Replacements in an antibody Fv against an Mrr-like protein

The target was a bacterial restriction system protein containing an Mrr-like N-terminal domain.

Target sequence: MVTKESLKQWIIECLQERNGSARPREVSKYVWDNYEADLKNSGDMLYTWQYDIRWAAQQLRDEGTLRPVNRRKDLPWELA

Starting Fv, numbered sequentially along each chain: VH: EVQLLESGGDLIQPGGSLRLSCAASGVTLSKYDMSWVRQAPGKGLEWVSIIKDDGQINYADSVKGRFTISRDNSKNTLYLQMHSLRAEDTAVYYCARLNKKLAFDVWGKGTTVTVSS VL: DIVMTQSPSFLSASVGDRVTITCRASQGIYKALAWYQQKPGKAPKLLIQAGSKLQSGVPSRFSGSGSGTEFTLTISSLQPEDFATYYCQQTLTLPNTFGQGTKVEIK

Modelled complex:
Amino acid sequence: MVTKESLKQWIIECLQERNGSARPREVSKYVWDNYEADLKNSGDMLYTWQYDIRWAAQQLRDEGTLRPVNRRKDLPWELA
Amino acid sequence: EVQLLESGGDLIQPGGSLRLSCAASGVTLSKYDMSWVRQAPGKGLEWVSIIKDDGQINYADSVKGRFTISRDNSKNTLYLQMHSLRAEDTAVYYCARLNKKLAFDVWGKGTTVTVSS
Amino acid sequence: DIVMTQSPSFLSASVGDRVTITCRASQGIYKALAWYQQKPGKAPKLLIQAGSKLQSGVPSRFSGSGSGTEFTLTISSLQPEDFATYYCQQTLTLPNTFGQGTKVEIK
């Protein structure tokens, strides 16, 4: 079952594989390519995960795990 | 059973060179991120170097320019070539495998390097 | 570099005691933390990864908790074989730095 905590972990995995930085689109592709089956078995999360992943990234920024962003655009998500 | 066995540790004078080897069995090294971790006598653990499964390499600042990590996939062996050795390099050197969570889940027994005049 | 600070550095305890070791990261690492046990003359052994996930074969008296910057390793009832040095390690970014260690000794 996919949870918002799962999304946090998957963001981190994606960034770790990409030397600490990835664009939001790259993170979304990574999550789908690697966890499609898990998402399909997760009820409503299947339909909300792309929104939820943005929220998960913000929580990681608030916690200091990801670098803060000063602009909204498609700036890379970065490990702090 | 996965096993890692280090060798090549020795007593050497400052400025000298050594090559450490880590022979693996029960695992294909090229499928994993592999690291060297060292421990000075009576001290804690210090990460030294990593070679990732895609071939990317990183070093601790304390060894950059002096140590080279490599692996020989045909021999399933990891290496650490050490040059310009200093007294502070004295330690037990461990070969360790990283899992997907980047924790060291398999360790060798260690090989001892002593740098002394 | 992310600095990992363990406390206490030394801990004297009796068999049966509940032992808690704390690890603090200099920045948020979410749950990217591992705990290791090391006995004299031996290589470290992975106990816990991802903050709280117990490795196979590790006794259930060991548990880990925490997220962000504060983490704990708990041994619910200390056994004779648990007298060792314990290390935390952040597993978020290179260099994957270790704490200084906590030596658990027999009282």

All structures and binding outcomes described here were computed predictions, not measurements.

Round 1 combined heavy-chain Asp33→His and Lys101→Arg. Asp33 had no stable target contact, whereas Lys101 in CDR-H3 formed a salt bridge with target Glu13. Computed binding went up, and this variant became the running best. Arg101 kept the bridge and also rested against target Gln9, while His33 stayed unengaged. The broader guanidinium group may suit this helix, although neither replacement was tested alone.

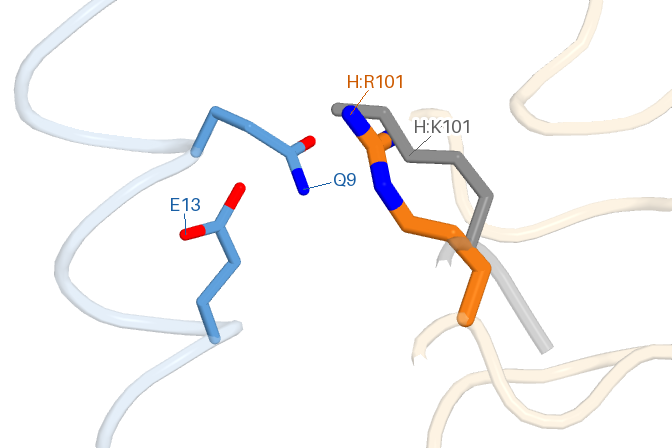
Heavy-chain Lys101→Arg beside target Gln9 and Glu13, with the old side chain gray, the new one orange and target residues blue. These views use one predicted model apiece and draw its polar contacts as dashes; the text follows the consensus of the predictions, so the two can differ.

Round 2 introduced light-chain Gln27→Asp, Gly28→Tyr, Tyr30→His and Leu92→Gln. In CDR-L1, Gln27 touched target Ala80, Gly28 grazed target residues 63–65, and Tyr30 met target Glu5, Lys8, Ile12, Leu60 and Thr65. Leu92 in CDR-L3 contacted target Ile12, Gln16, Thr65 and Leu79. The predicted loss was large. No reliable complex emerged, possibly because histidine and glutamine covered the nonpolar surface around target Ile12 poorly.

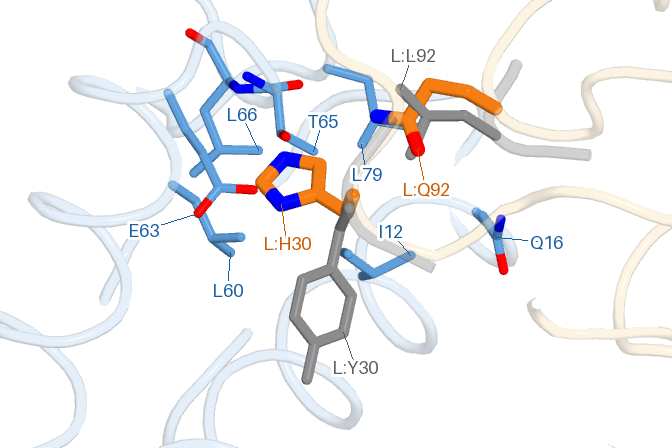
Light-chain Tyr30→His and Leu92→Gln, overlaid on the earlier pose near target Ile12, Leu60, Thr65 and Leu79.

Round 3 tested light-chain Lys31→Glu, at a CDR-L1 position that only brushed target Glu5. Computed binding went down sharply. The Fv could not be placed with confidence; repulsion from target Glu5 in the existing orientation was one possible cause.

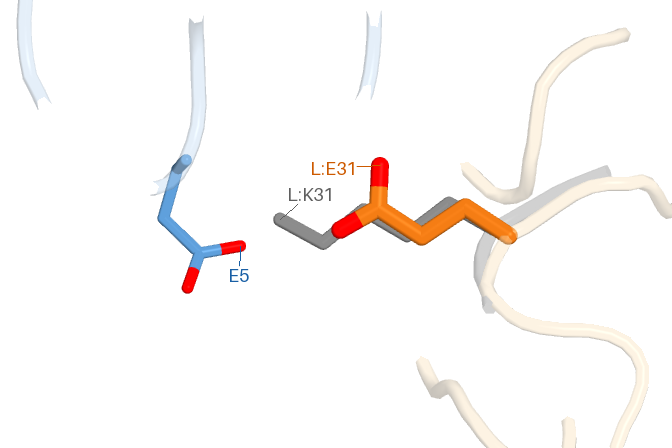
Light-chain Lys31→Glu, overlaid on the earlier pose near target Glu5.

Round 4 combined light-chain Lys31→Glu, Ala32→Asn and Thr93→Arg with heavy-chain Gln56→Arg. Lys31 and Gln56 had grazed target Glu5 and Asn19, respectively, Thr93 had touched target Leu79, and Ala32 had no regular partner. The modelled interface improved, and all four were carried forward. The Fv shifted, with Glu31 and Asn32 hydrogen-bonding to target Gln9, the former through its backbone, and heavy-chain Arg101 gaining a salt bridge to target Glu17. Arg93 only skimmed the target, and light-chain Tyr30 and Leu92 lost hydrogen bonds. The new orientation may explain why Glu31 was now accommodated.

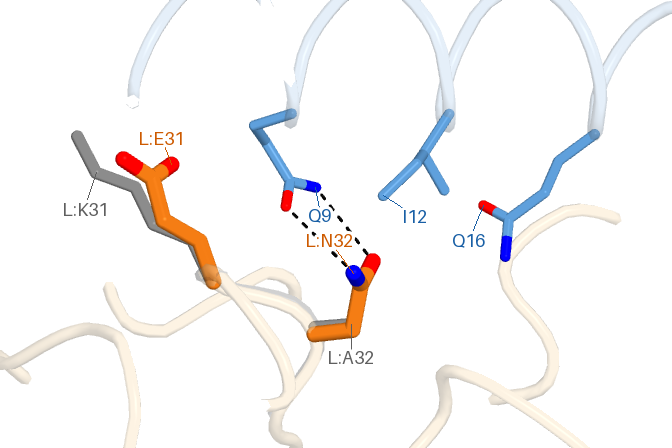
Light-chain Lys31→Glu and Ala32→Asn near target Gln9, Ile12 and Gln16, with the old binder overlaid on the new pose.

Round 5 made the single replacement heavy-chain Asn99→Thr, at a CDR-H3 position without a persistent target contact. A predicted gain made this the running best. Thr99 did not engage the target either, but heavy-chain His33 and Asp54 acquired hydrogen bonds to target Asn19, suggesting an indirect effect on loop positioning.

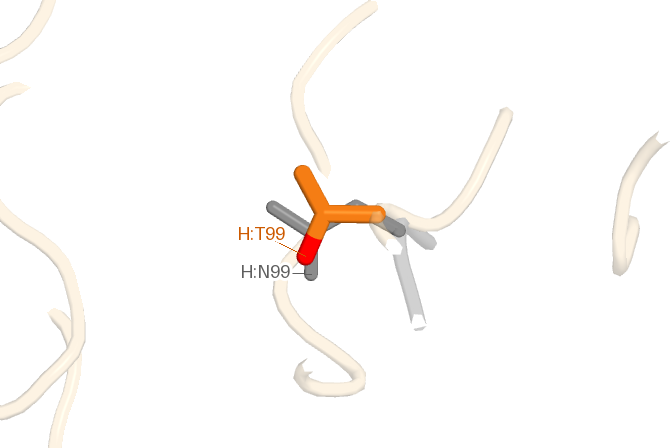
Heavy-chain Asn99→Thr, with no target residue close enough to show.

Round 6 paired heavy-chain Arg56→His in CDR-H2 with Ala103→Val in CDR-H3. Arg56 by then hydrogen-bonded to the backbone of target Asn19, while Ala103 had no stable partner. The variant was predicted to bind more tightly and became the running best. Neither new residue held a target contact. Light-chain Leu92 recovered its backbone bond to target Gln16 and heavy-chain His33 lost its bond to target Asn19, so the benefit was probably indirect.

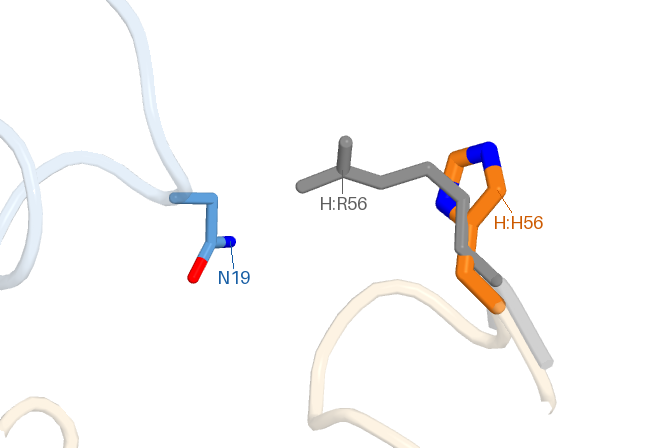
Heavy-chain Arg56→His near target Asn19.

Round 7 introduced heavy-chain Lys100→Asn and Arg101→Asp with light-chain Tyr30→His and Arg93→Asp. Lys100 had contacted target Glu17 and Asn19, and Arg101 target Glu13, Glu17 and Tyr30. Light-chain Tyr30 had lain against target Lys8, Ile12 and Leu60 and hydrogen-bonded to target Glu63 and Thr65, while Arg93 grazed target Gly64 and Thr65. The modelled interface deteriorated severely, leaving no dependable pose. Charge reversal beside the target glutamates and loss of the tyrosine were both plausible causes.

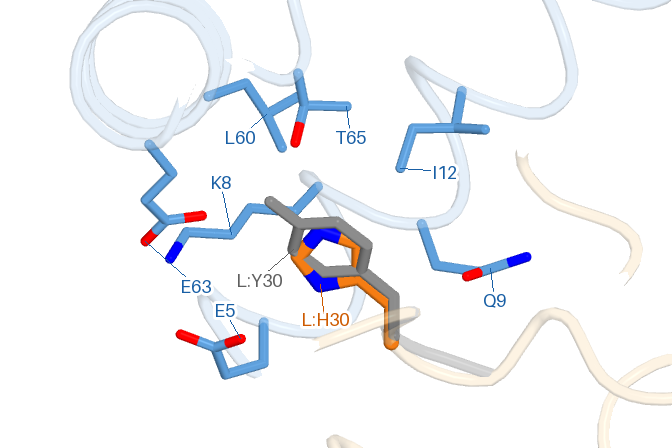
Light-chain Tyr30→His, overlaid on the earlier pose near target Lys8, Ile12, Leu60, Glu63 and Thr65.

Round 8 tested light-chain Lys53→Gly and Thr91→Phe. Lys53 in CDR-L2 had brushed target Tyr35, and the Thr91 backbone had bonded to target Gln16. The pair was predicted to be tolerated, without displacing the running best. Phe91 kept the bond, as expected for a main-chain interaction, and contacts gained and lost elsewhere may have balanced.

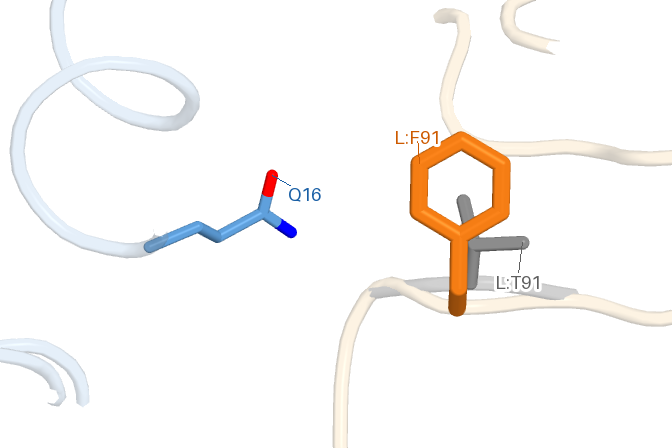
Light-chain Thr91→Phe near target Gln16.

Round 9 combined light-chain Glu31→Arg and Leu92→Phe. Glu31 had contacted target Gln9, and Leu92 target Ile12 and Gln16. Computed binding was essentially unchanged, and the pair was not kept. Arg31 retained the Gln9 contacts and bonded to target Ser6, while Phe92 covered target Ile12 and Thr65 without the Gln16 bond, apparently an even exchange.

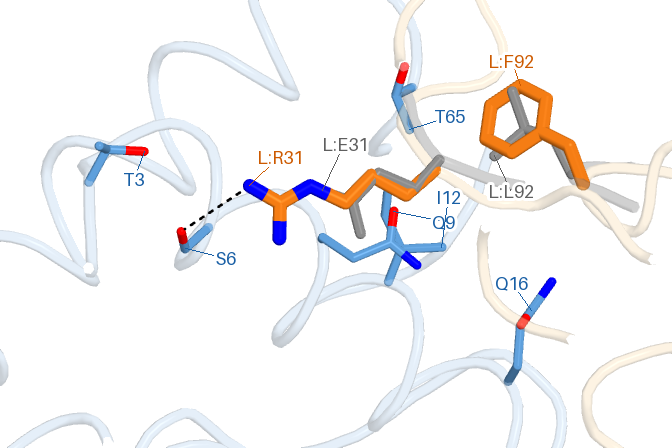
Light-chain Leu92→Phe and Glu31→Arg near target Ser6, Gln9, Ile12, Gln16 and Thr65.

Round 10 joined light-chain Leu92→Phe, beside target Ile12, to heavy-chain Asp53→Thr, Asp54→Glu and Arg101→Phe. Asp53 had hydrogen-bonded to target Asn19, Asp54 had grazed it, and Arg101 had bridged to target Glu17. This variant was predicted to bind much more weakly. Phe101 lay against target Glu13 and Glu17 without pairing with their charges, and Thr53 lost the Asn19 bond. These losses probably outweighed a new salt bridge from light-chain Lys53 to target Glu13.

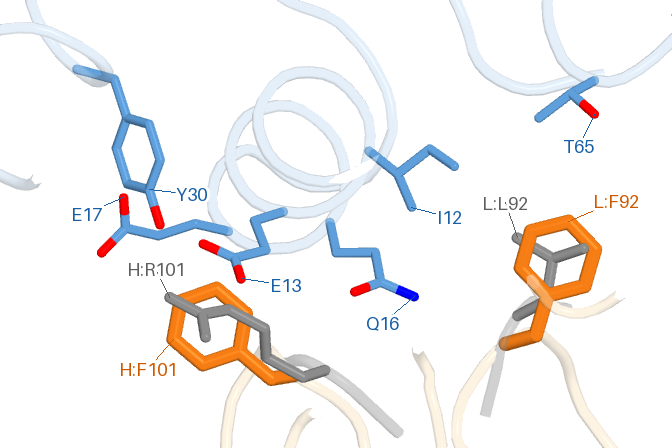
Heavy-chain Arg101→Phe and light-chain Leu92→Phe near target Ile12, Glu13, Glu17, Tyr30 and Thr65.

Round 11 comprised heavy-chain Leu102→Gly and light-chain Tyr30→Thr, Asn32→Asp and Arg93→Gln. Leu102 and Arg93 had made only glancing contacts, whereas Tyr30 had covered target Ile12 and Leu60 and Asn32 had bonded to target Gln9. A large predicted loss followed, with no trustworthy placement. Threonine was probably too small to stand in for the ring, though the added charge and a more flexible CDR-H3 could also have contributed.

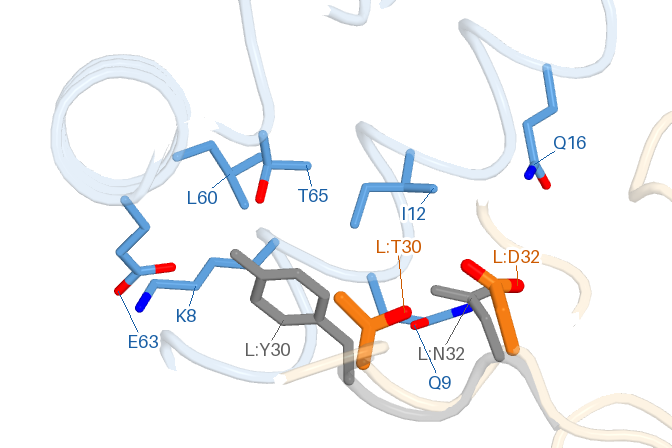
Light-chain Tyr30→Thr and Asn32→Asp, overlaid on the earlier pose near target Gln9, Ile12 and Leu60.

Round 12 tested light-chain Asn32→Gln and Thr91→Val, at positions bonded to target Gln9 and Gln16, respectively. Computed binding went down steeply. Gln32 nevertheless bonded to both glutamines and touched target Ile12, and Val91 kept its backbone bond, although light-chain Leu92 lost its own. The longer amide may have crowded the site, but the contacts did not explain so large a drop.

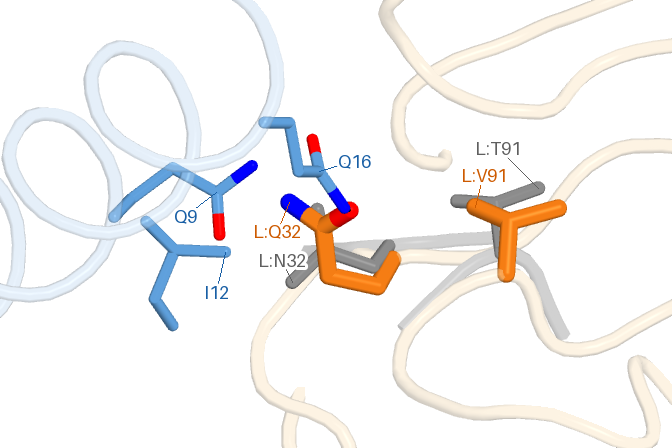
Light-chain Asn32→Gln and Thr91→Val near target Gln9, Ile12 and Gln16.

In round 13, light-chain Glu31→Phe altered a residue lying against target Gln9. The prediction showed little change, and the running best stood. Phe31 preserved the packing and backbone bond and also reached target Glu5, suggesting that the negative charge was dispensable.

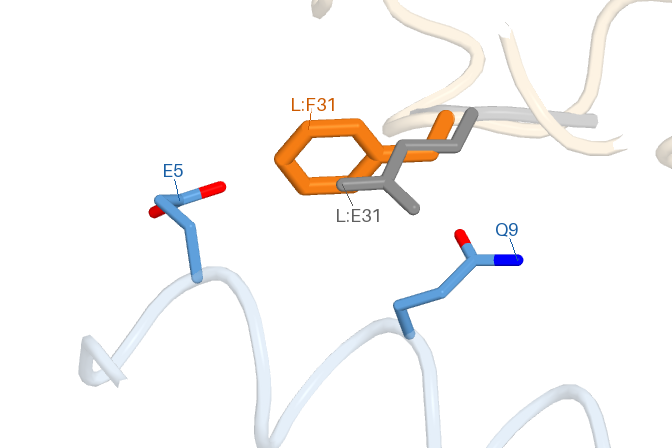
Light-chain Glu31→Phe near target Glu5 and Gln9.

Round 14 paired heavy-chain Asp105→Tyr in CDR-H3 with light-chain Asn96→Leu in CDR-L3; neither original residue consistently touched the target. The modelled interface deteriorated. The new residues were equally unengaged, but light-chain Tyr30 lost its hold on target Thr65, perhaps through altered support of the loops.

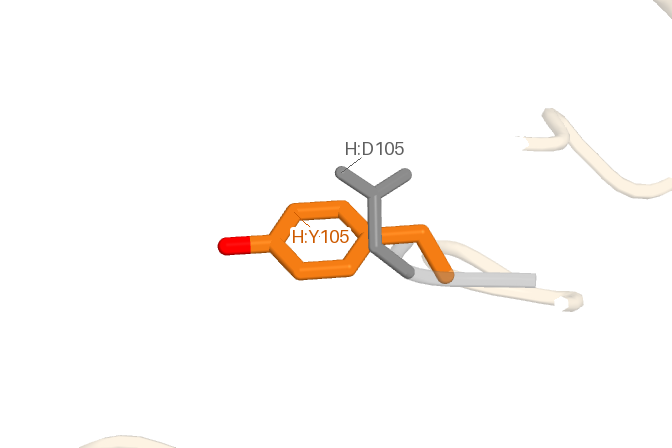
Heavy-chain Asp105→Tyr, with no target residue close enough to show.

Round 15 combined heavy-chain Thr28→Ile and Val103→Ala, both at positions without stable contacts, with light-chain Glu31→Phe and Arg93→Ile. Glu31 had engaged target Gln9, and Arg93 had skimmed target Gly64 and Thr65. The set was predicted to be highly damaging. Phe31 behaved as it had alone, Ile93 found no partner, and light-chain Leu92 lost its bond to target Gln16. Because Phe31 alone was tolerated, the cause more likely lay among the other three.

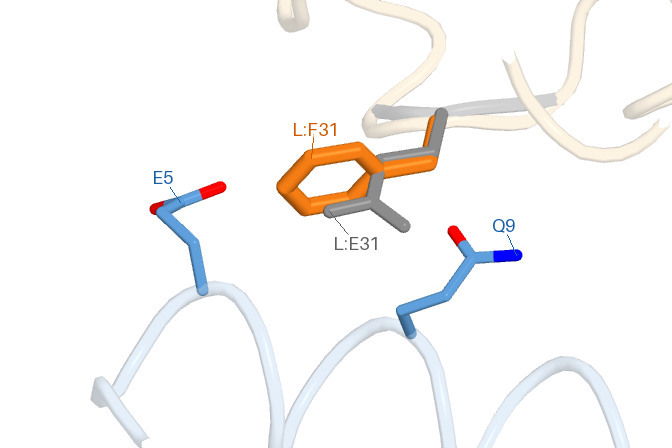
Light-chain Glu31→Phe beside target Glu5 and Gln9.

Round 16 introduced heavy-chain Asp54→Thr, Lys100→Asn and Arg101→Asn with light-chain Asn32→Tyr. Asp54 had brushed target Asn19, both basic residues had contacted target Glu17, and Asn32 had bonded to target Gln9. Computed binding fell far below that of the running best, and the pose was uncertain. Removing positive charge opposite an acidic helix, adding bulk at position 32, or both could have been responsible.

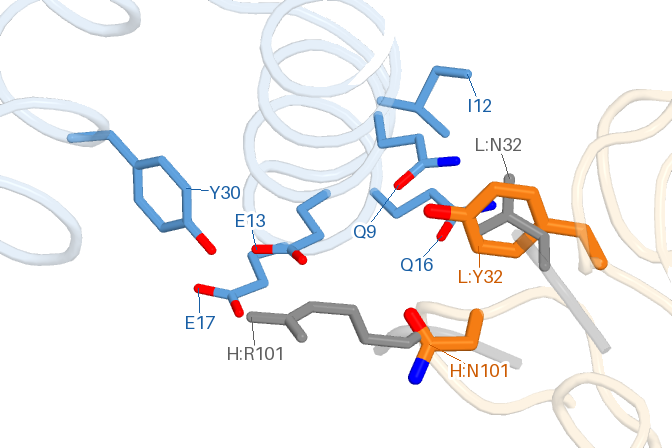
Light-chain Asn32→Tyr and heavy-chain Arg101→Asn near target Gln9, Glu13, Gln16 and Glu17.

Round 17 tested light-chain Glu31→Lys, restoring the starting residue at a position now contacting target Gln9. The Fv was predicted to bind more weakly. Lys31 merely grazed target Glu5, and light-chain Tyr30 lost contact with target Thr65. Attraction toward Glu5 may have displaced the loop, although the tolerance of arginine in round 9 argued against charge alone.

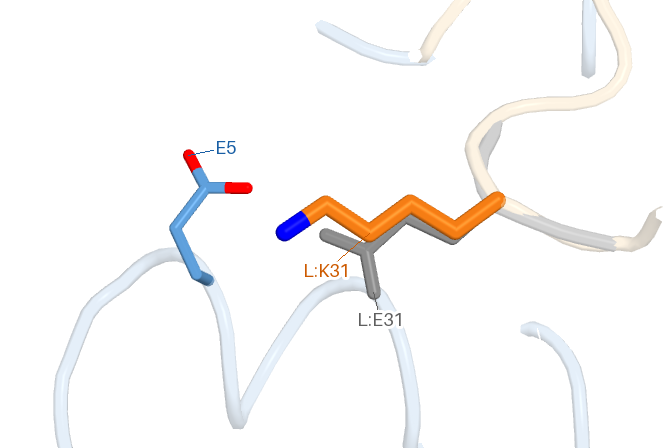
Light-chain Glu31→Lys near target Glu5, with the old binder overlaid on the new pose.

Round 18 combined light-chain Asn32→Leu and Arg93→Phe. Asn32 had bonded to target Gln9, and Arg93 had lightly touched target Gly64 and Thr65. The result was a large predicted loss. Leu32 rested on target Ile12 and Phe93 on target Thr65 and Ala80, but the Gln9 bond disappeared, as did that between light-chain Leu92 and target Gln16. Nonpolar packing apparently could not compensate.

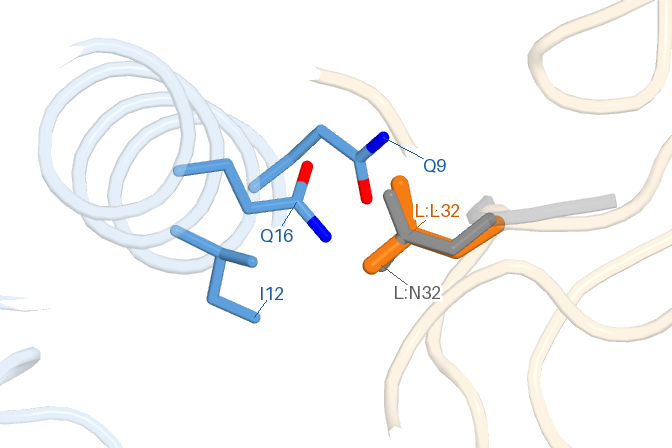
Light-chain Asn32→Leu near target Gln9, Ile12 and Gln16.

The best design overall came from round 6. Its interface was confidently modelled, and it was predicted to bind far more tightly than the starting Fv. It carried heavy-chain Asp33→His, Gln56→His, Asn99→Thr, Lys101→Arg and Ala103→Val, and light-chain Lys31→Glu, Ala32→Asn and Thr93→Arg.

Final Fv: VH: EVQLLESGGDLIQPGGSLRLSCAASGVTLSKYHMSWVRQAPGKGLEWVSIIKDDGHINYADSVKGRFTISRDNSKNTLYLQMHSLRAEDTAVYYCARLTKRLVFDVWGKGTTVTVSS VL: DIVMTQSPSFLSASVGDRVTITCRASQGIYENLAWYQQKPGKAPKLLIQAGSKLQSGVPSRFSGSGSGTEFTLTISSLQPEDFATYYCQQTLRLPNTFGQGTKVEIK

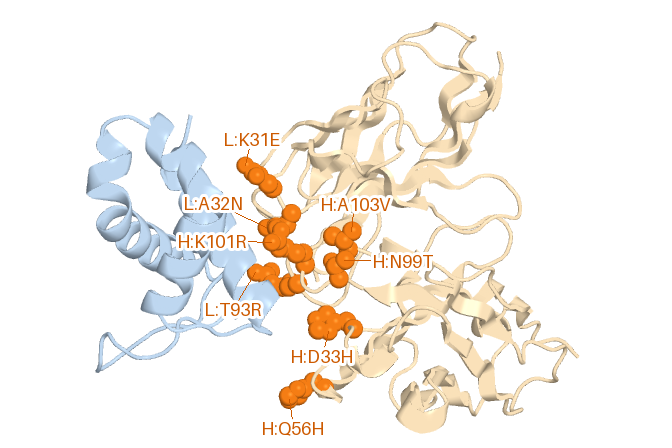
The final complex, with the target pale blue, the binder pale orange and side chains differing from the start shown as orange spheres.

Overall, the predictions favored basic residues at heavy-chain positions 100 and 101, facing the target's Glu13 and Glu17 patch, with heavy-chain Asp53 and Lys100 hydrogen-bonding to target Asn19. In the light chain they favored Tyr30 over target Ile12 and Leu60, a short neutral amide at position 32 for target Gln9, and a hydrophobic residue at 92 against target Ile12, with the backbones of 91 and 92 bonding to target Gln16. Light-chain position 31 accepted glutamate, phenylalanine or arginine, each of which kept the backbone bond to target Gln9.

The predictions disfavored lysine at light-chain position 31 in the final orientation. They also disfavored variants that removed the CDR-H3 positive charges or replaced light-chain Tyr30 or Asn32, although those replacements were only tested alongside others. Additional contacts did not ensure a predicted gain, and positions with no direct contact moved computed binding in both directions.